The starting design is a 71-residue helical minibinder set against replication factor A protein 3 from Mycenaceae, a subunit of the complex that coats single-stranded DNA. Every structure and every verdict on binding here comes from computation rather than experiment.

Target sequence: MGDSLTSIRVNSAILPRFSGQNVRLTCRPIKFMGSYATVTASDGGEIMVTLLPDTHMAPDTYYEVIGSVVNSTTLKMRHCIPMGTNLDMKLVDDTIKLMHDDRFFKEDVLFGRLEHPGTHNQAVPS

Starting binder sequence: MSDYEERVAAVVRKLRRKIRRLRREFRRPAAAGGDSDELKELRKALLFYIRIYYQLLGNDPEDVREAFANQ

This is the structural model for those sequences.
């Protein structure tokens, strides 16, 4: 099973955290420049994608692009998976943000306690 | 319920609602009669939402609540 099933889902704001790593970007293409495309991520940010040879992305279609993060705004494509023409990108983005919220993980690093005091103690690790 | 737990629950509800709606569209009698582009689009969207729902459930709100309870 390759990276396609377990790759980390990102939006444009999250992408820079994973420089040099393989990520999965939910996006829609907005412009083609030969071997590159500019896409809009789930949060509305623009990412440049270096395309594989013979890649076709339709302008009204959503995709998951799996690739390596080259820099804070650029992804080198390894796979491109069409997701149809109707994705709720707000819902997608909300889901992705939760996946990266430190309060969502139970690892020791993340749960040294999310205690800010107050009535809504989210974590009581110990 | 904490504000964080409410945010998680809201996203889970929205995903479940979207999946249920798409399943109903997929099962309509008109859809049963064809392999149209519309049916293919419904299948793609449905599978996508199920996948991200499943991946989010790896950090299930119940697991988060269990962590709070086990402190």

The binder lies on the target through its first two helices. From helix 1, Tyr4, Val8, Val11, Lys14, Leu15 and Lys18 follow a strip of target surface running from Phe104 past Leu98, Thr95 and Leu91 to Asp88. From helix 2, Phe48 and Tyr49 cover the area around target Met83 and Leu87, while Ile52, Gln55 and Leu56 reach toward target Arg9 and Thr95. Each variant is built on the best design so far and compared with it.

Predicted binding holds with F68L+Q71D. Both positions lie near the binder's C-terminus, and neither keeps a lasting contact with the target before or after, although the pose moves. The starting design stays.

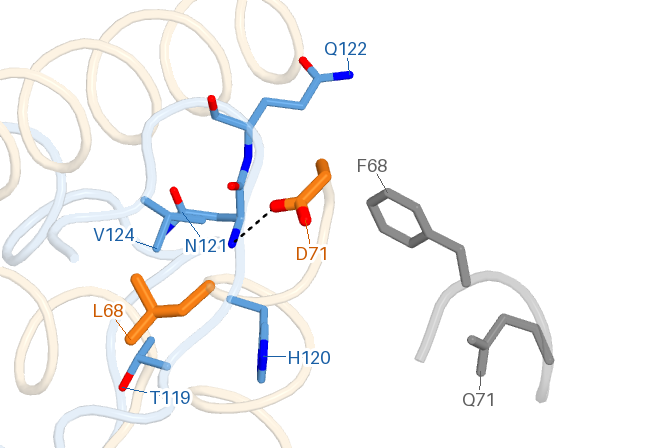
F68L+Q71D near target His120, Gln122 and Val124, with the old binder laid onto the new pose; old side chains are gray, new ones orange and target residues blue. Each close-up shows one of several predicted models, with close polar atoms joined by dashes; some don't hold up in repeat predictions, and the text doesn't count them.

V11Y+A45Y likely makes a far poorer binder, and the variant cannot be placed on the target with confidence. Binder Val11 normally rests on target Thr95 and Leu98, while Ala45 on helix 2 just grazes target Met83 and Asn86. A tyrosine ring may be too bulky for either space, but the two effects cannot be separated. Both are dropped.

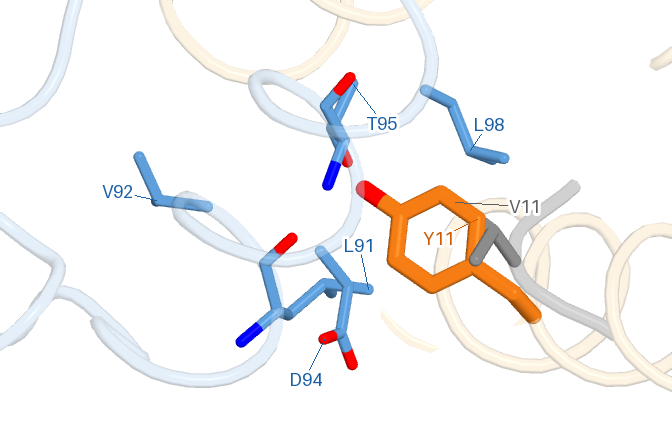
V11Y, laid onto the earlier design's pose, beside target Asp94, Thr95 and Leu98.

Modelled binding by the K14R+F48L variant surpasses that of the starting design. On helix 1, Arg14 keeps the lysine's contact with target Leu91 and adds a salt bridge to Asp94, though it also approaches the target's positive Lys90. On helix 2, the smaller Leu48 retains target Met83 and Leu87 but gives up Thr26, Glu64 and Val92.

As the pose adjusts, binder Lys18 and Tyr49 settle against target Asp88, binder Tyr4 moves its hydrogen bond from the backbone of target Phe104 to that of Leu98, and binder Glu41 loses its bond to target Thr85. The new salt bridge is a plausible source of the gain, but neither substitution is tested alone. Both are carried forward.

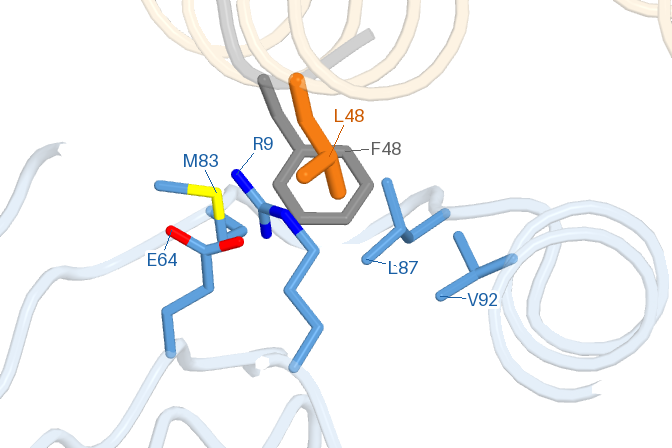
F48L among target Glu64, Met83, Leu87 and Val92, with the old binder laid onto the new pose.

Against the best design so far, M1V+V11L ranks far lower for predicted binding. Binder residue 1 has no stable contact in either form. Leu11 still meets target Thr95 and Leu98 and now reaches Asp94, but the binder shifts, losing the hydrogen bond from its Tyr4 and the contact of its Leu56 with target Thr95. The longer side chain may wedge helix 1 out of place, so an added contact need not be a gain. The pair is discarded.

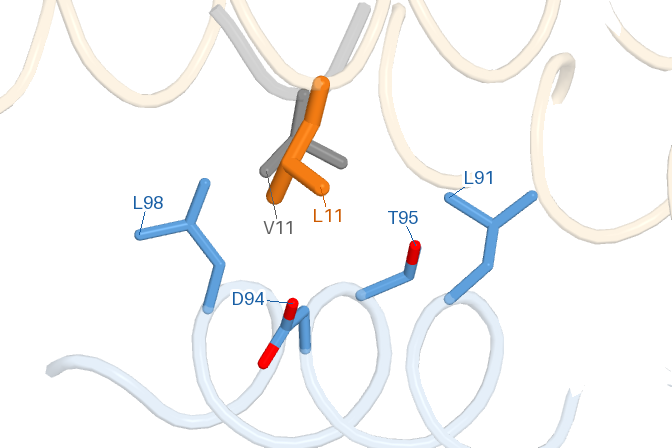
V11L against target Leu91, Asp94, Thr95 and Leu98.

Within the binder, Y4F leaves the expected affinity about the same. Removing the hydroxyl removes the hydrogen bond to the backbone of target Leu98, yet the ring still lies against Leu98, Asp101, Arg103 and Phe104. In the shifted pose, binder Glu41 gains a bond to the backbone of target Gly84. The ring seems to matter more than its hydroxyl, and with no advantage to the change, Tyr4 stays.

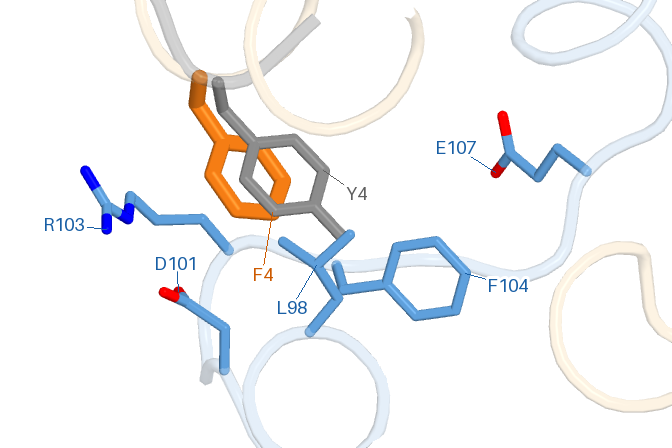
Y4F beside target Leu98, Asp101, Arg103 and Phe104.

Computed binding worsens sharply with Y49L+R65A, and no reliable pose emerges. Binder Tyr49 had spanned target Leu87, Asp88 and Leu91 and hydrogen-bonded to the Asp88 backbone, while Arg65 on helix 3 had touched target Leu5. Leucine offers neither a broad ring nor a hydroxyl, which makes position 49 the likelier cause, though it is not isolated. Neither change is kept.

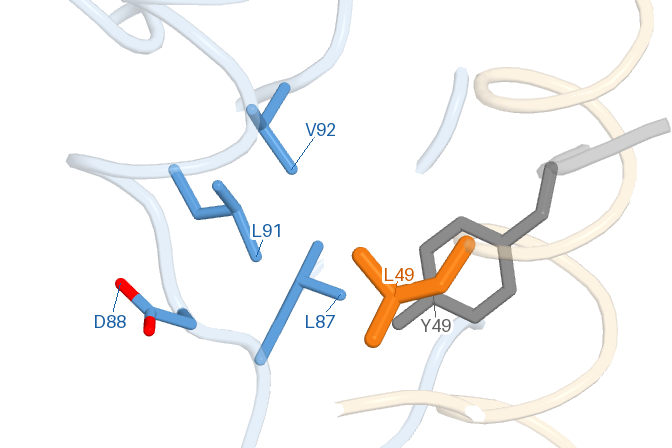
Y49L with target Leu87, Asp88, Leu91 and Val92.

A45I+L48T is likely a much weaker binder than the best design so far. Ile45, like the alanine, only brushes target Met83, Asn86 and Leu87. Thr48 keeps target Met83 but loses Leu87; elsewhere, binder Tyr49 stops packing against target Asp88 and binder Arg51 meets target Leu5. Threonine may be too short and polar for this greasy patch, and both new residues are beta-branched, which tends to destabilize a helix. The variant is set aside.

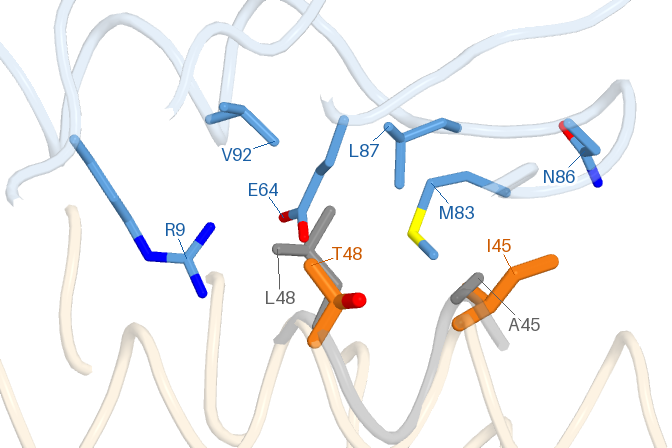
A45I+L48T facing target Met83, Asn86, Leu87 and Val92.

Predicted binding by the E5W variant trails that of the best design so far. Glu5 on helix 1 has no regular partner, whereas tryptophan reaches target Leu110, Arg113 and Leu114, and binder Gln55 gains a bond to the backbone of target Ser7. These added contacts do not explain the decline. Glu5 remains.

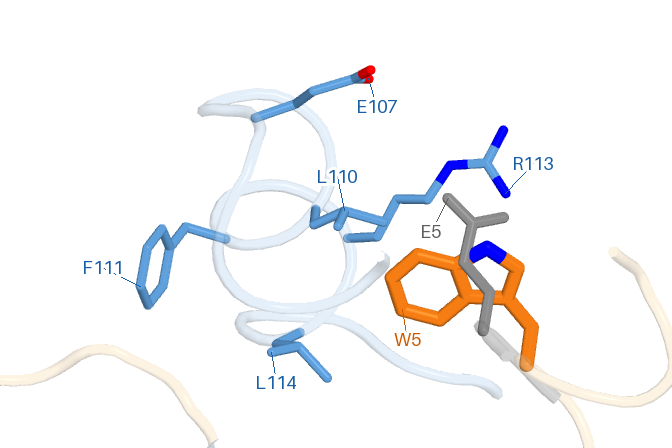
E5W near target Leu110, Arg113 and Leu114.

Compared with the best design so far, L15N+L48V ranks far lower for modelled binding, and its placement is uncertain. Binder Leu15 had covered target Leu91, and binder Leu48 had covered target Met83 and Leu87. A polar asparagine and a shorter valine plausibly weaken hydrophobic packing from both helices at once. Both leucines stay.

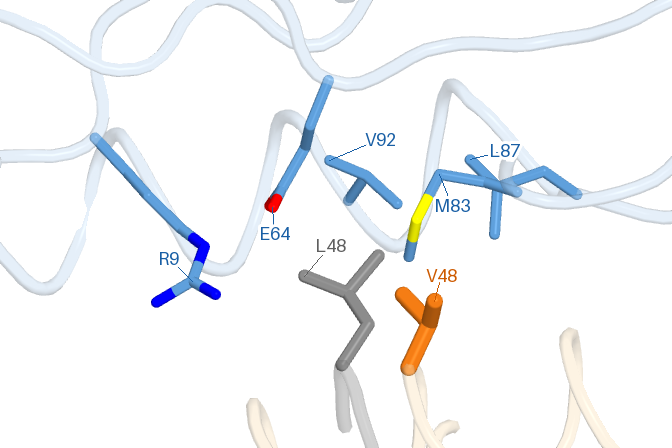
L48V with target Met83, Leu87 and Val92.

The Y4F+R65K change does not appreciably alter predicted affinity. The pose moves, and binder Phe4 again keeps the ring contacts without the hydrogen bond. Lys65 on helix 3 lets go of target Leu5. That contact therefore looks dispensable, which strengthens the suspicion that losing Tyr49 is what hurts in Y49L+R65A. This variant is not adopted.

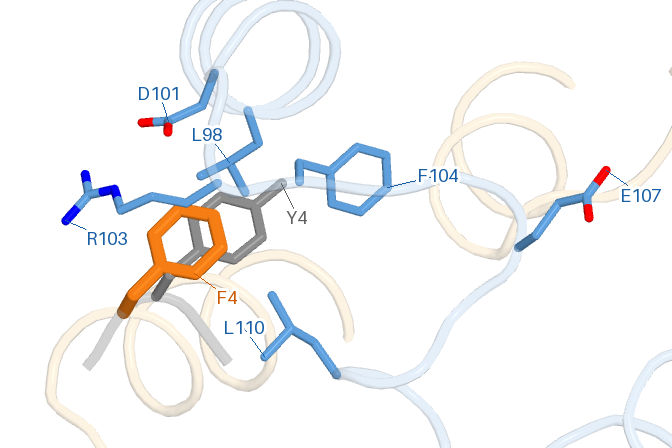
Y4F amid target Leu98, Asp101, Arg103 and Phe104.

Predicted binding improves with V8H. Val8 on helix 1 had packed against target Leu98, while histidine only skims Leu98 and Phe104. As a lone substitution it earns the credit, but the contacts do not reveal why it helps. His8 joins Arg14 and Leu48 in the best design so far.

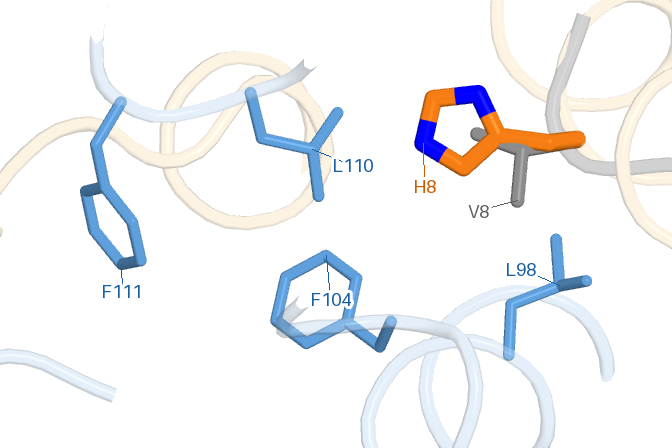
V8H beside target Leu98, Phe104, Leu110 and Phe111.

E41N+L48M likely gives a binder on par with this new best. Early in helix 2, Asn41 keeps target Gly84 and adds Pro82. The flexible Met48 extends beyond target Met83 and Leu87 to Glu64 and Val92. With the change in pose, binder Lys44 gains target Ile81, but binder Ile52 loses target Val92, so some of the new packing may merely replace old packing. Neither substitution is retained.

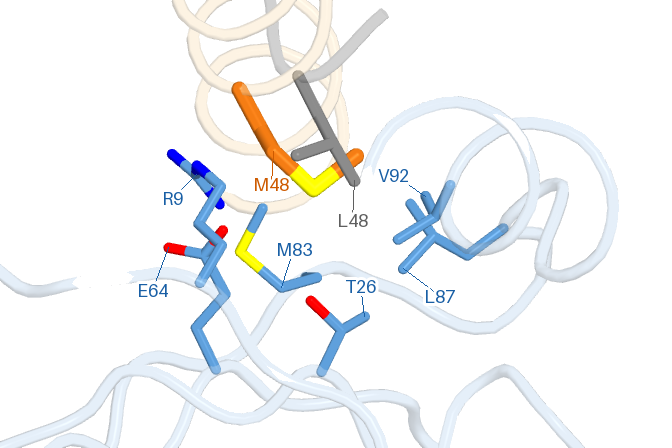
L48M among target Glu64, Met83, Leu87 and Val92.

Computed binding by the R16F+I52S variant resembles that of the best design so far. Binder residue 16 touches target Pro125 either way. On helix 2, Ile52 had packed against target Arg9, Val92 and Thr95; serine keeps Thr95, loses Val92 and hydrogen-bonds to Arg9. Binder Arg51 also gains a salt bridge to target Glu64, while binder Val11 slips off Thr95. New polar contacts may offset the lost packing, and the design is left as it is.

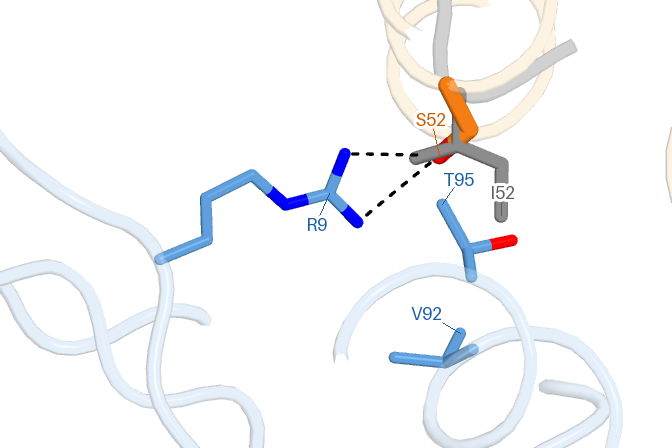
I52S with target Arg9, Val92 and Thr95.

Set against the best design so far, Q55I ranks about equally for predicted binding. This helix 2 position trades a hydrogen bond to target Arg9 for hydrophobic contact with Met99 and Phe104. The altered pose brings binder His8 onto target Leu98 and binder Leu48 onto target Arg9, but takes binder Lys44 off target Met83. Either chemistry appears workable here, and Gln55 stays.

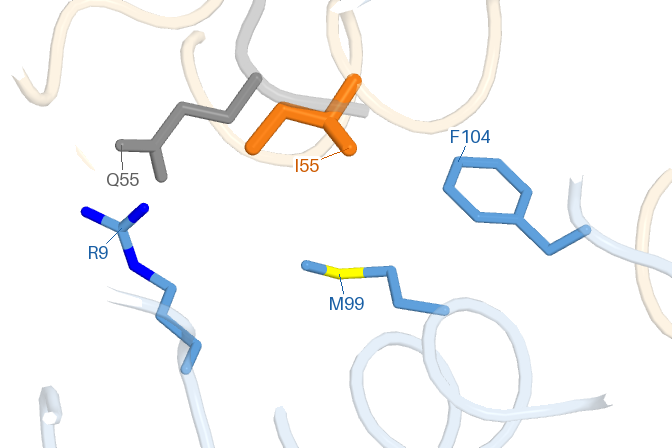
Q55I near target Arg9, Met99 and Phe104.

Within the binder, R20K+L48F has little effect on expected affinity. Lys20 loses the arginine's contact with target Ser126, and the restored Phe48 regains target Glu64 and Val92. Binder Leu56 picks up target Met99, while binder Tyr49 and Ile52 lose packing on target Asp88 and Val92, respectively. The tie hints that K14R supplies the earlier gain of K14R+F48L, although R20K clouds the comparison. Nothing is carried forward.

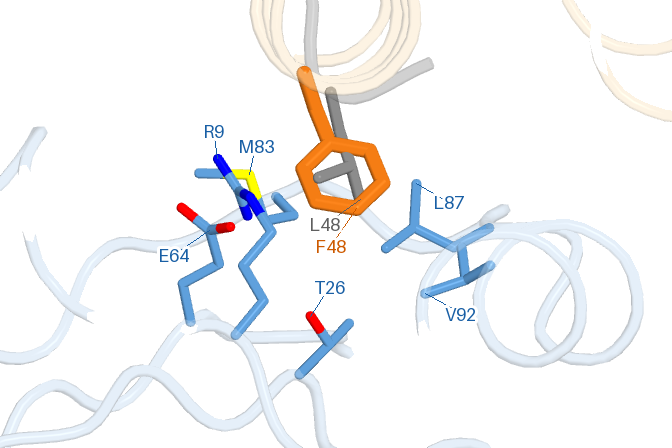
L48F facing target Glu64, Met83, Leu87 and Val92.

Modelled binding worsens greatly with K18G+Y53M, leaving no trustworthy pose. Binder Lys18 had lain across target Leu91 and Asp88, forming a salt bridge with the latter, whereas binder Tyr53 had only grazed target Pro125. Glycine removes the charged side chain and tends to loosen a helix, so K18G is the stronger suspect, without clearing Y53M. Both are dropped.

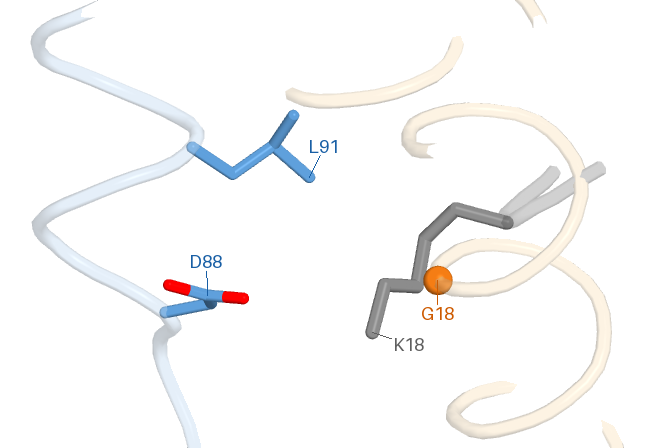
K18G opposite target Asp88 and Leu91.

L48F+L56Q likely yields a far poorer binder. Phe48 adds target Val92, but late in helix 2, Gln56 keeps only target Thr95 and loses Leu98. The binder moves, its Tyr4 loses the backbone hydrogen bond, and its Ile52 leaves target Val92. Since Phe48 is tolerated in other variants, the probable cause is a polar amide where leucine had covered hydrophobic surface. The pair is discarded.

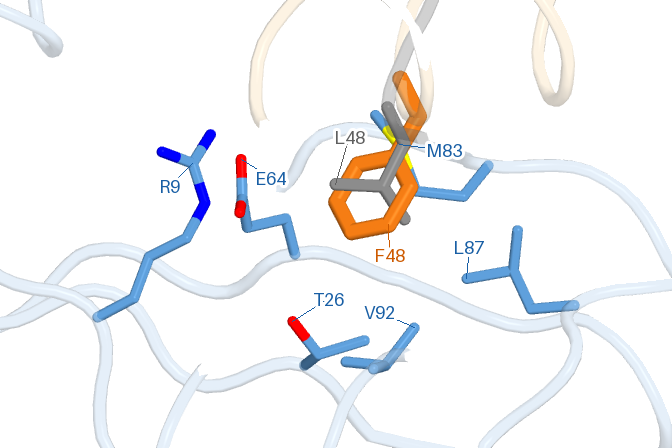
L48F beside target Met83, Leu87 and Val92.

Predicted binding by the R14P+Q71E variant falls far behind that of the best design so far, and no dependable pose is found. The binder's terminal Gln71 had no lasting contact, but its Arg14 had touched target Leu91 and paired with Asp94. Proline cannot make that salt bridge and lacks the backbone NH needed in mid-helix, so it probably damages both the contact and helix 1. Neither change is kept.

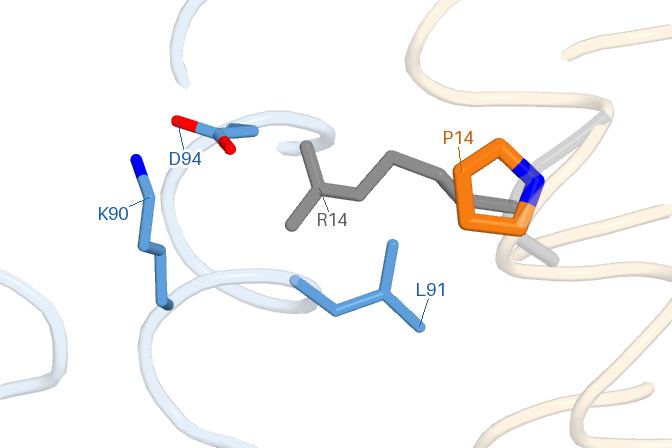
R14P, laid onto the earlier design's pose, near target Lys90, Leu91 and Asp94.

Compared with the best design so far, L48M alone ranks about level for computed binding. Methionine again adds target Glu64 and Val92 to Met83 and Leu87, while binder Ile52 loses target Val92 and binder Glu41 gains target Pro82. Neighboring side chains seem to trade the same surface without net benefit, so Leu48 stays.

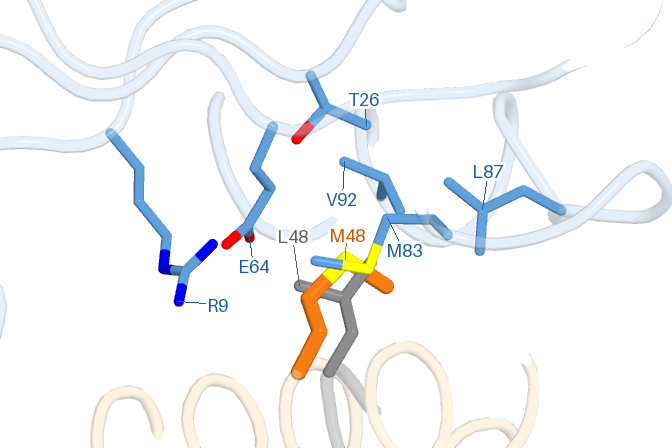
L48M with target Glu64, Met83, Leu87 and Val92.

The best design overall carries V8H+K14R+F48L. It has a confidently modelled interface and is predicted to bind better than the starting design.

Final binder sequence: MSDYEERHAAVVRRLRRKIRRLRREFRRPAAAGGDSDELKELRKALLLYIRIYYQLLGNDPEDVREAFANQ

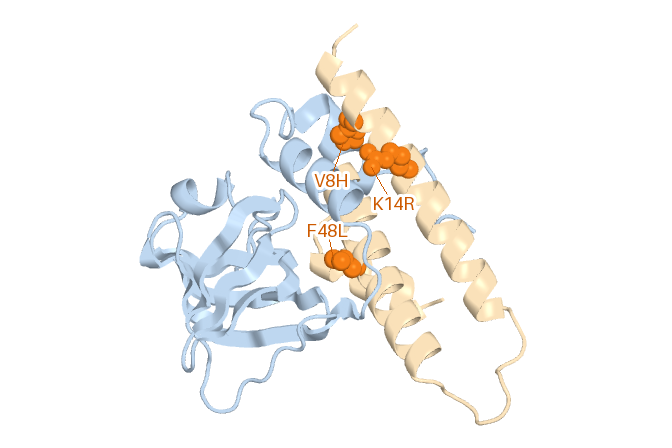
The whole final complex, with the target pale blue, the binder pale orange and the side chains of V8H+K14R+F48L as orange spheres.

For this target, the predictions favor two intact helices covering the largely hydrophobic surface of Met83, Leu87, Leu91, Thr95 and Leu98, with positive charges meeting the acidic residues beside it. On binder helix 1, that means an aromatic ring at 4, histidine over valine at 8, a compact valine at 11 and leucine at 15, with Arg14 and Lys18 pairing with target Asp94 and Asp88. On helix 2, they favor leucine, methionine or phenylalanine at 48, tyrosine at 49 and leucine at 56. Binder positions 52 and 55, near target Arg9, appear to accept either polar or hydrophobic side chains.

The predictions disfavor tryptophan at binder position 5, larger residues at 11, short beta-branched ones at 48, loss of the tyrosine at 49, polar replacements at 15 or 56, and glycine or proline in place of the salt-bridging residues. Most of these cautions come from paired substitutions, so they remain inferences about any single position. Throughout, preserving the central packing and its flanking salt bridges appears to matter more than simply touching more of the target.